The target is UDP-N-acetylmuramoyl-L-alanyl-D-glutamate-2,6-diaminopimelate ligase from the Parcubacteria group.

Target sequence: MIKIVIVNNFQENRINQLIQRVFSKNFPTEILVTHINNLKNVILGNNNLYVIYNSDDDSINKIIKEIDCQKIDFGFNDEADFKVSDANITNDAINFKLNFKGNSVPIWLKNDSHTNNADEIYNFLSIICAGNLLGLNIIEISESLNG

Starting nanobody, numbered sequentially: QVQLQESGGGLVQAGGSLRLSCAASERTISRYSVGWFRQGPGKEREFAAAIRRRNGSTYYADSVKGRFTISRDNDKNTVYLQMNSLKPDDTAVYYCAAAKKVPSLEIGEEDAWDYWGQGTQVTVSS

Co-folded model of the target and the binder:
């Protein structure tokens, strides 16, 4: 049963790869990624879904505010539930501080994606946010993301 | 240092409607996320509704969902709480609260909100 919907308009294939990497063993059917334009159809009739989205993306912000759903966001902006700061991206690694619920956790991840480096931070955030809502701690999620 | 002033409270019969307003000093409402909390007789203050600064997302307590609507009008420097289908259980002092940064996971926590109004009384008679 779907419990979490990740909204992403451009990186769905990469996010699906990361979902399989991190969640296939323990949460094989609980997480879906979808385009913002499909969100209403995906959540229809399910009152217990969390919708996870990038609140730095104004095209998503414009639509998501009109949709009645439980919303959790991530991004660099100062109101994000899962907020990134101190990001550094090299050919080998992506590192940043993740801030949520008053905690600040340093994150180090391999940079093995074909995507734009900024996109990959958001892809990782999608997975970290989803995993934390499912009860995984950040360290477990980060280790699974690496490999 | 924002100061908040609620208005629009009063006495209304069950099934009726009221609209509460929250205005910010020096026309600064657009710089804040704004929430409404309420405290009924003999009860602890509880979250009712909020609207976030960054993207305008709205949040509602289960007890008011479908009946209350929060909205923002930056031109009038005001946040509104439209309360429809009022019940006697909605009787409370309603407080407007503001903060520059409120994660949605903390939106129902009083400690997430920095500035508070004085409150306006809403009384719903049976």
């Amino acid at each position: 049963m779907i419990k979490i919907v990740i909204v992403n308009n451009f990186q769905e294939n990469r996010i699906n790869q990361l979902i399989q990497r991190v969640f296939s063993k323990n949460f094989p059917t609980e997480i879906l990624v979808t385009h913002i334009n499909n969100l209403k159809n995906v959540i229809l009739g399910n009152n217990n879904l969390y919708v996870i989205y990038n609140s730095d993306d104004d095209s998503i912000n414009k639509i998501i505010k009109e949709i009645d759903c439980q919303k959790i966001d991530f991004g660099f902006n100062d109101e994000a539930d899962f907020k990134v700061s101190d990001a550094n991206i090299t050919n080998d690694a992506i590192n940043f501080k993740l801030n949520f619920k008053g905690n600040s956790v340093p994150i180090w991840l391999k940079n093995d994606s074909h995507t734009n480096n900024a996109d990959e931070i958001y892809n990782f955030l999608s997975i970290i946010c989803a995993g934390n809502l499912l009860g995984l701690n950040i360290i477990e999620i980060s280790e699974s993301l690496n490999g | 240092q924002v100061q908040l002033q609620e208005s629009g409270g009063g006495l209304v019969q069950a099934g009726g409607s009221l609209r509460l307003s929250c205005a910010a000093s020096e026309r600064t409402i657009s710089r804040y996320s704004v929430g409404w909390f309420r405290q009924g007789p003999g009860k602890e203050r509880e979250f009712a509704a909020a609207i976030r600064r960054r993207n305008g997302s709205t949040y509602y307590a289960d007890s008011v969902k479908g009946r209350f609507t929060i909205s923002r009008d930056n031109d009038k420097n005001t946040v509104y709480l439209q309360m429809n289908s009022l019940k006697p259980d909605d009787t409370a002092v309603y407080y407007c609260a503001a903060a520059k940064k409120v994660p949605s996971l903390e939106i129902g926590e009083e400690d997430a909100w920095d500035y508070w109004g004085q409150g306006t009384q809403v009384t719903v008679s049976s």

Every structure and change in binding here comes from computation, not measurement.

When S33→N, N55→D and E106→R are applied to the starting nanobody, our first baseline, binding should weaken. In the baseline, S33 hydrogen-bonds to target E79, N55 hydrogen-bonds to target Y53 and N61, and E106 has no steady partner. The variant finds no reliable pose, and the three mutations can't be judged separately.

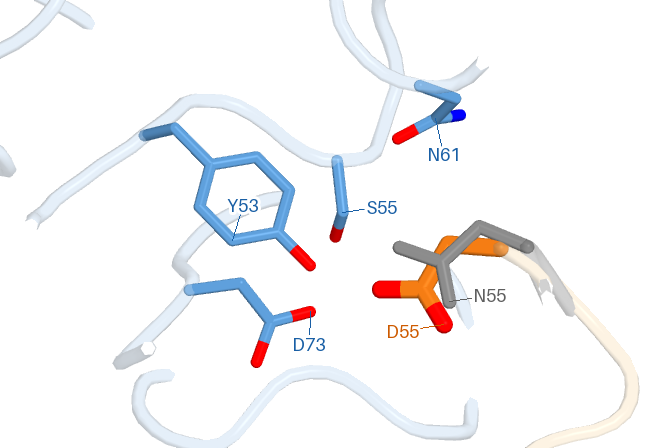
N55→D overlaid on the baseline pose, with the old side chain gray, the new one orange, and target Y53, S55, N61 and D73 blue. In every panel, a dashed line is a polar contact in that particular model; the text follows the consensus of the predictions, so the two can differ.

In silico, the next step, S33→K with P103→K, should lower affinity. It replaces the serine bonded to target E79 and a proline that only grazes target D81. Lysines might seem natural partners for these acids, but no convincing complex emerges, and either could be responsible.

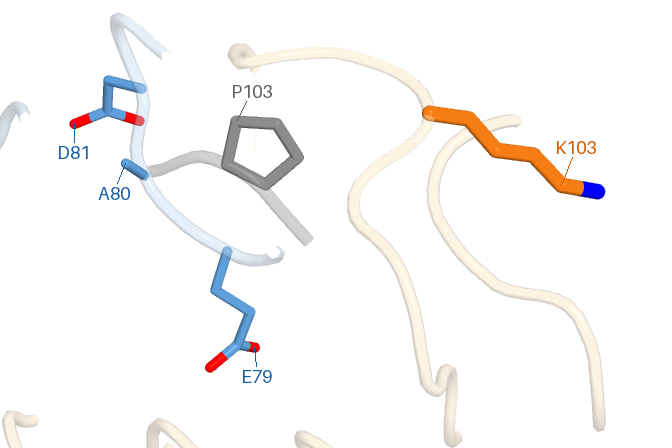
P103→K overlaid on the baseline pose, near target E79, A80 and D81.

The predicted effect of R52→E, Y59→D and P103→L is reduced binding. Binder R52 forms a salt bridge with target D73 and bonds to the backbone of E79, while Y59 and P103 merely brush the target. The variant's placement is uncertain. Reversing a charge among acids is a plausible cause, though this step doesn't isolate it.

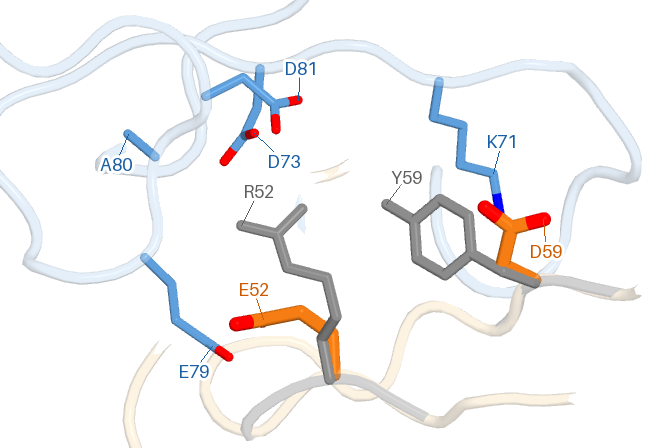
R52→E and Y59→D overlaid on the baseline pose, with target K71, D73, E79 and D81.

With L105→Y alone, the hold on the target is expected to loosen. The leucine, in the CDR3 loop, rests against target I72, and the tyrosine version has no dependable pose. The larger ring may be hard to accommodate with the rest of the binder as it stands.

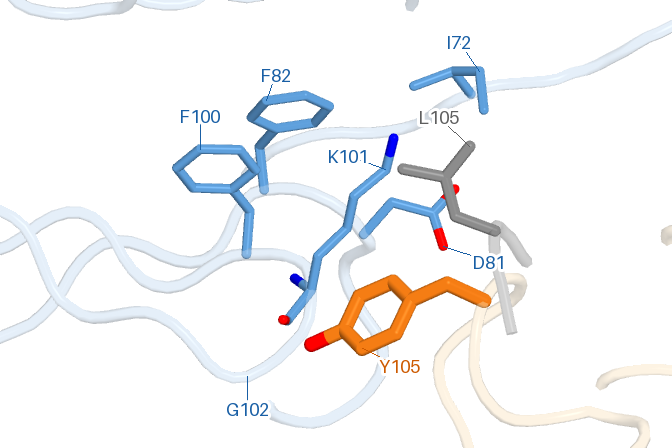
L105→Y beside target I72, D81, F100 and K101.

In silico, S57→N should leave affinity about the same. The serine, in CDR2, just skims target Y53, K65 and K71. Asparagine adds a hydrogen bond to Y53, and binder K101 gains one to the backbone of target D78, but binder N55 loses its contacts with target N61. The gains and losses seem to cancel, and the baseline stays.

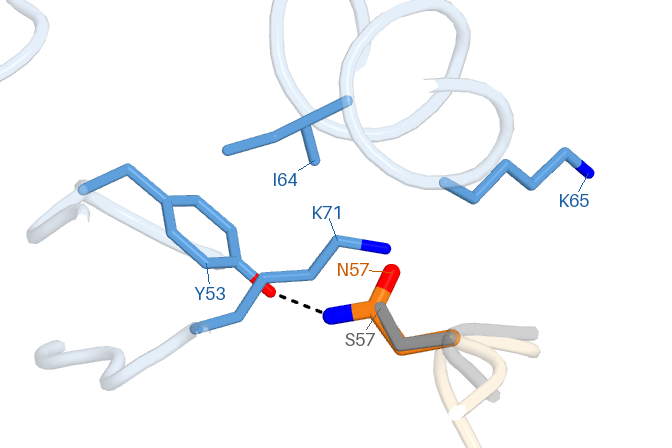
S57→N among target Y53, I64, K65 and K71.

For S57→V, the prediction is much stronger binding. Valine nestles against target K65 and K71, which serine hardly reached. Lysine has a long hydrocarbon stem below its charged tip, so a small nonpolar group probably suits this spot better than a polar one. This becomes the baseline.

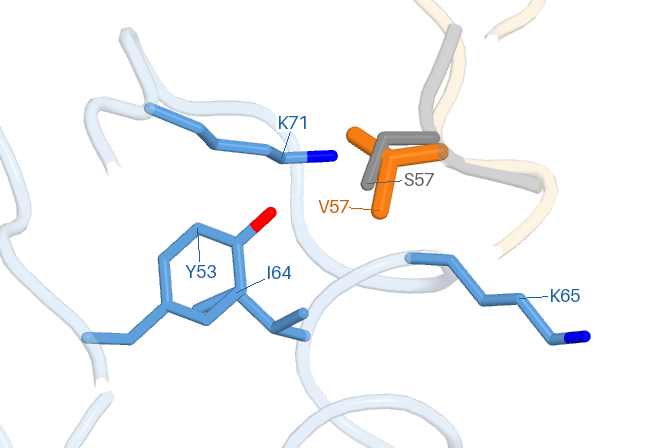
S57→V with target Y53, I64, K65 and K71.

When R54→T, P103→K and L105→Y are applied together, binding should strengthen. T54 gives up arginine's contacts with target S55 and N77, but keeps the backbone bond to E79 and adds another hydrogen bond to it. K103 bonds to the backbone of target A80. Y105 leaves leucine's partners, target Y50 and I72, to lie against D81, F100 and K101, bonding to that lysine's backbone.

All three carry forward, and none can claim the credit alone. Both P103→K and L105→Y appeared in earlier losing steps, which suggests that the surrounding residues matter.

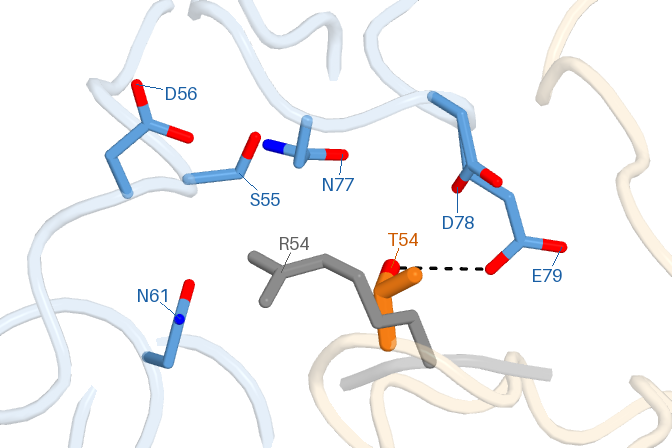
R54→T near target S55, N77, D78 and E79.

In silico, V102→Y with S104→H should lower affinity sharply. Both positions keep their backbone bonds, to target E79 and D81 respectively, but histidine loses the serine's side-chain bond to D81. Close contact with E79 also passes from binder K101 to K103. The lost bond is a likely contributor, though the bulky tyrosine may matter too.

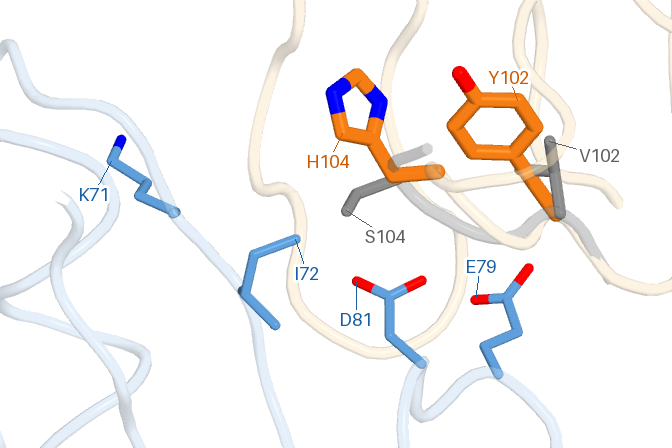
V102→Y and S104→H with target K71, I72, E79 and D81.

The computed effect of R31→K is binding comparable to the baseline. Neither side chain at this CDR1 position touches the target consistently, and the charge is unchanged, so a neutral result makes sense. R31 stays.

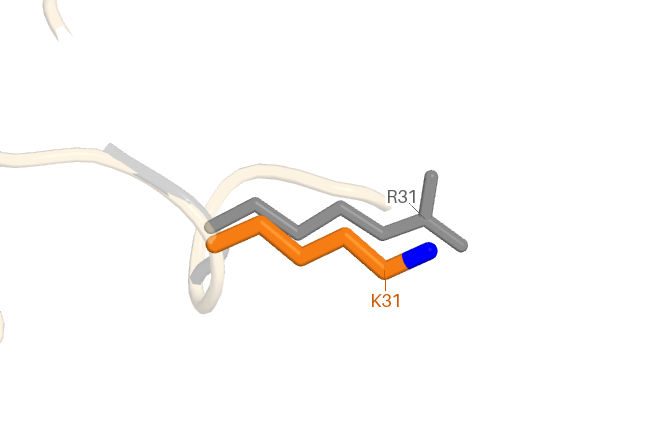
R31→K, with no target residue close enough to draw.

When R53→Y, N55→T and S104→L go in, binding should weaken greatly. Binder R53 forms a salt bridge with target D78, N55 bonds to target Y53 and N61, and S104 bonds to target D81. The variant can't be placed with confidence, perhaps because it disturbs three polar anchors at once.

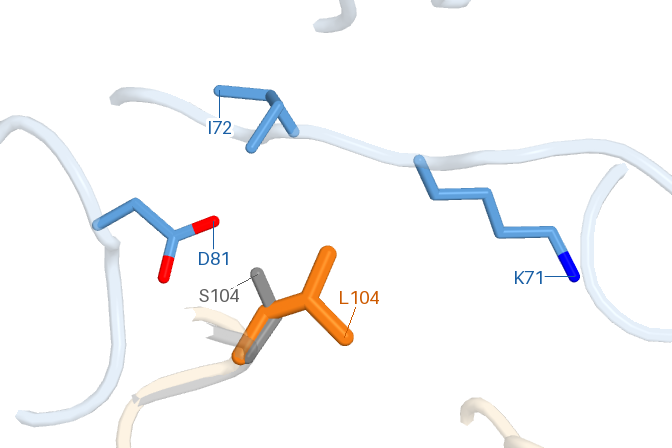
S104→L next to target K71, I72 and D81.

In silico, R52→N, T58→V and S104→R should cut affinity steeply. In this baseline, R52 bridges both target D73 and D81, while T58 only brushes target K65 and K71. No trustworthy pose results. A neutral asparagine can't form those salt bridges and arginine is far bulkier than S104, so either could be costly.

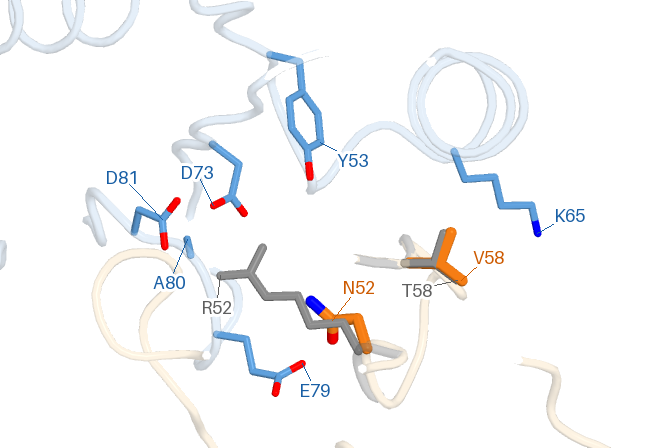
R52→N and T58→V overlaid on the baseline pose, with target K65, D73, E79 and D81.

For S33→F, the prediction is a large loss of binding. The ring touches target E79 but can't hydrogen-bond to it as serine does. Binder R53 moves its salt bridge from target D78 to E79 and loses its backbone bond to E79, while R52 loses close contact with that glutamate. The larger side chain appears to upset the whole network.

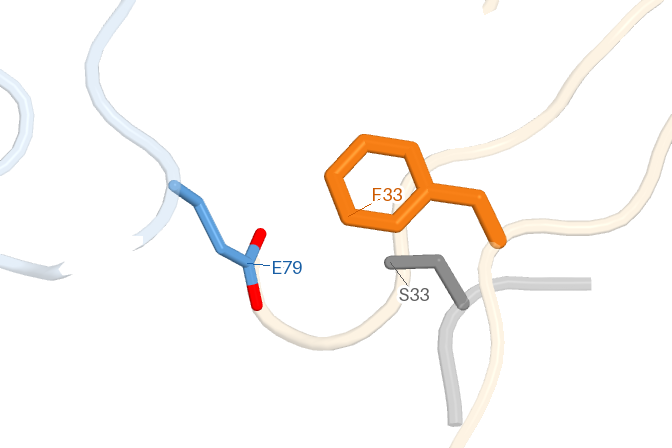
S33→F beside target E79.

With Y105→I, binding is expected to weaken. Isoleucine still sits against target D81, F100 and K101, but trades the bond to K101's backbone for a backbone bond to D81. Binder R52 also shifts a salt bridge from target D81 to E79. In this setting, tyrosine's reach and hydroxyl seem to be worth keeping.

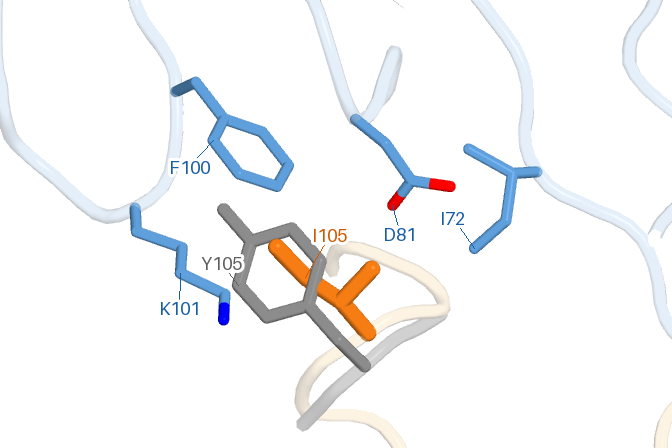
Y105→I among target I72, D81, F100 and K101.

In silico, V102→L with I107→V should raise affinity. L102 keeps the backbone bond to target E79, position 107 has no steady target contact before or after, and binder K101 loses its contact with E79. The contacts don't explain the gain. Both mutations join the baseline.

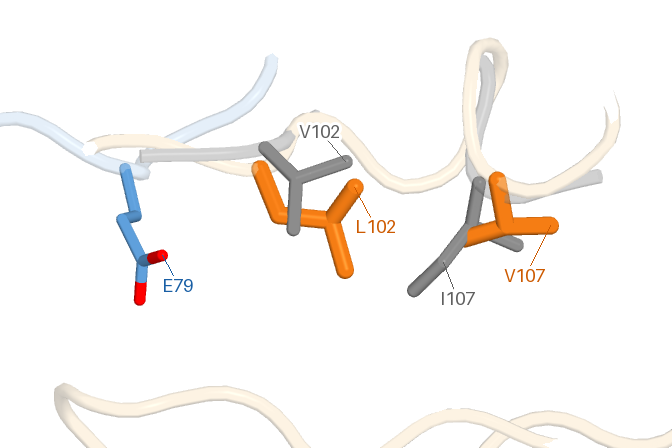
V102→L and I107→V, with target E79.

The modelled effect of R52→P is much weaker binding. Arginine supplies salt bridges to target D73 and D81 and a hydrogen bond to the backbone of E79. Proline can supply none of these and may also distort CDR2. The variant has no credible pose, so the baseline stands.

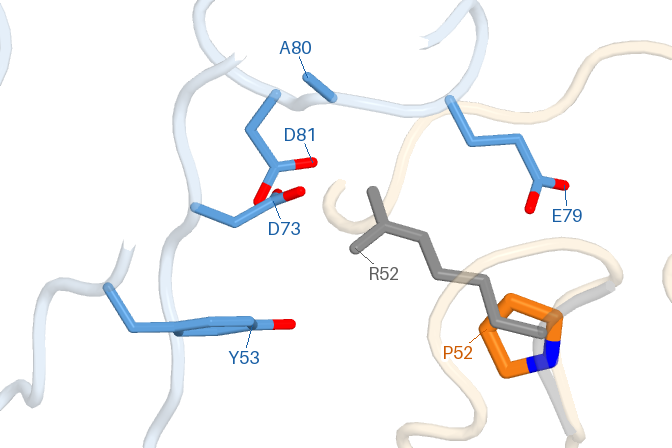
R52→P overlaid on the baseline pose, with target Y53, D73, E79 and D81.

The best design therefore carries R54→T, S57→V, V102→L, P103→K, L105→Y and I107→V. Its modelled interface is confident, and it is predicted to bind far better than the starting nanobody.

Final sequence: QVQLQESGGGLVQAGGSLRLSCAASERTISRYSVGWFRQGPGKEREFAAAIRRTNGVTYYADSVKGRFTISRDNDKNTVYLQMNSLKPDDTAVYYCAAAKKLKSYEVGEEDAWDYWGQGTQVTVSS

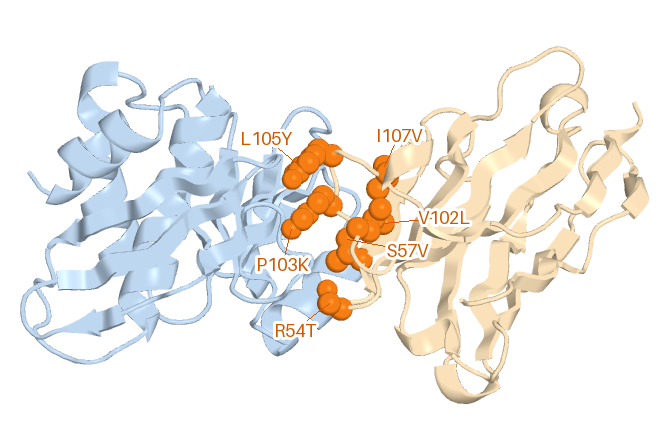
The final complex, with the target pale blue, the binder pale orange and the mutated side chains as orange spheres.

The predictions favor a binder built around the target's acidic loop from D78 to D81, along with nearby D73. That means arginines at binder positions 52 and 53 for salt bridges, and small hydroxyl side chains at 33, 54 and 104 to hydrogen-bond with target E79 and D81. Binder L102 and K103 add bonds involving the backbone, and N55 holds target Y53 and N61.

Around this polar core, the predictions favor a small nonpolar valine at binder 57 against target K65, the clearest single gain. They also favor tyrosine at 105 against target F100 and K101, though only alongside the other retained mutations. Avoid replacing R52 or putting larger side chains at 33 or 104: every variant that does so is predicted to bind more weakly, although only R52→P and S33→F were tried alone.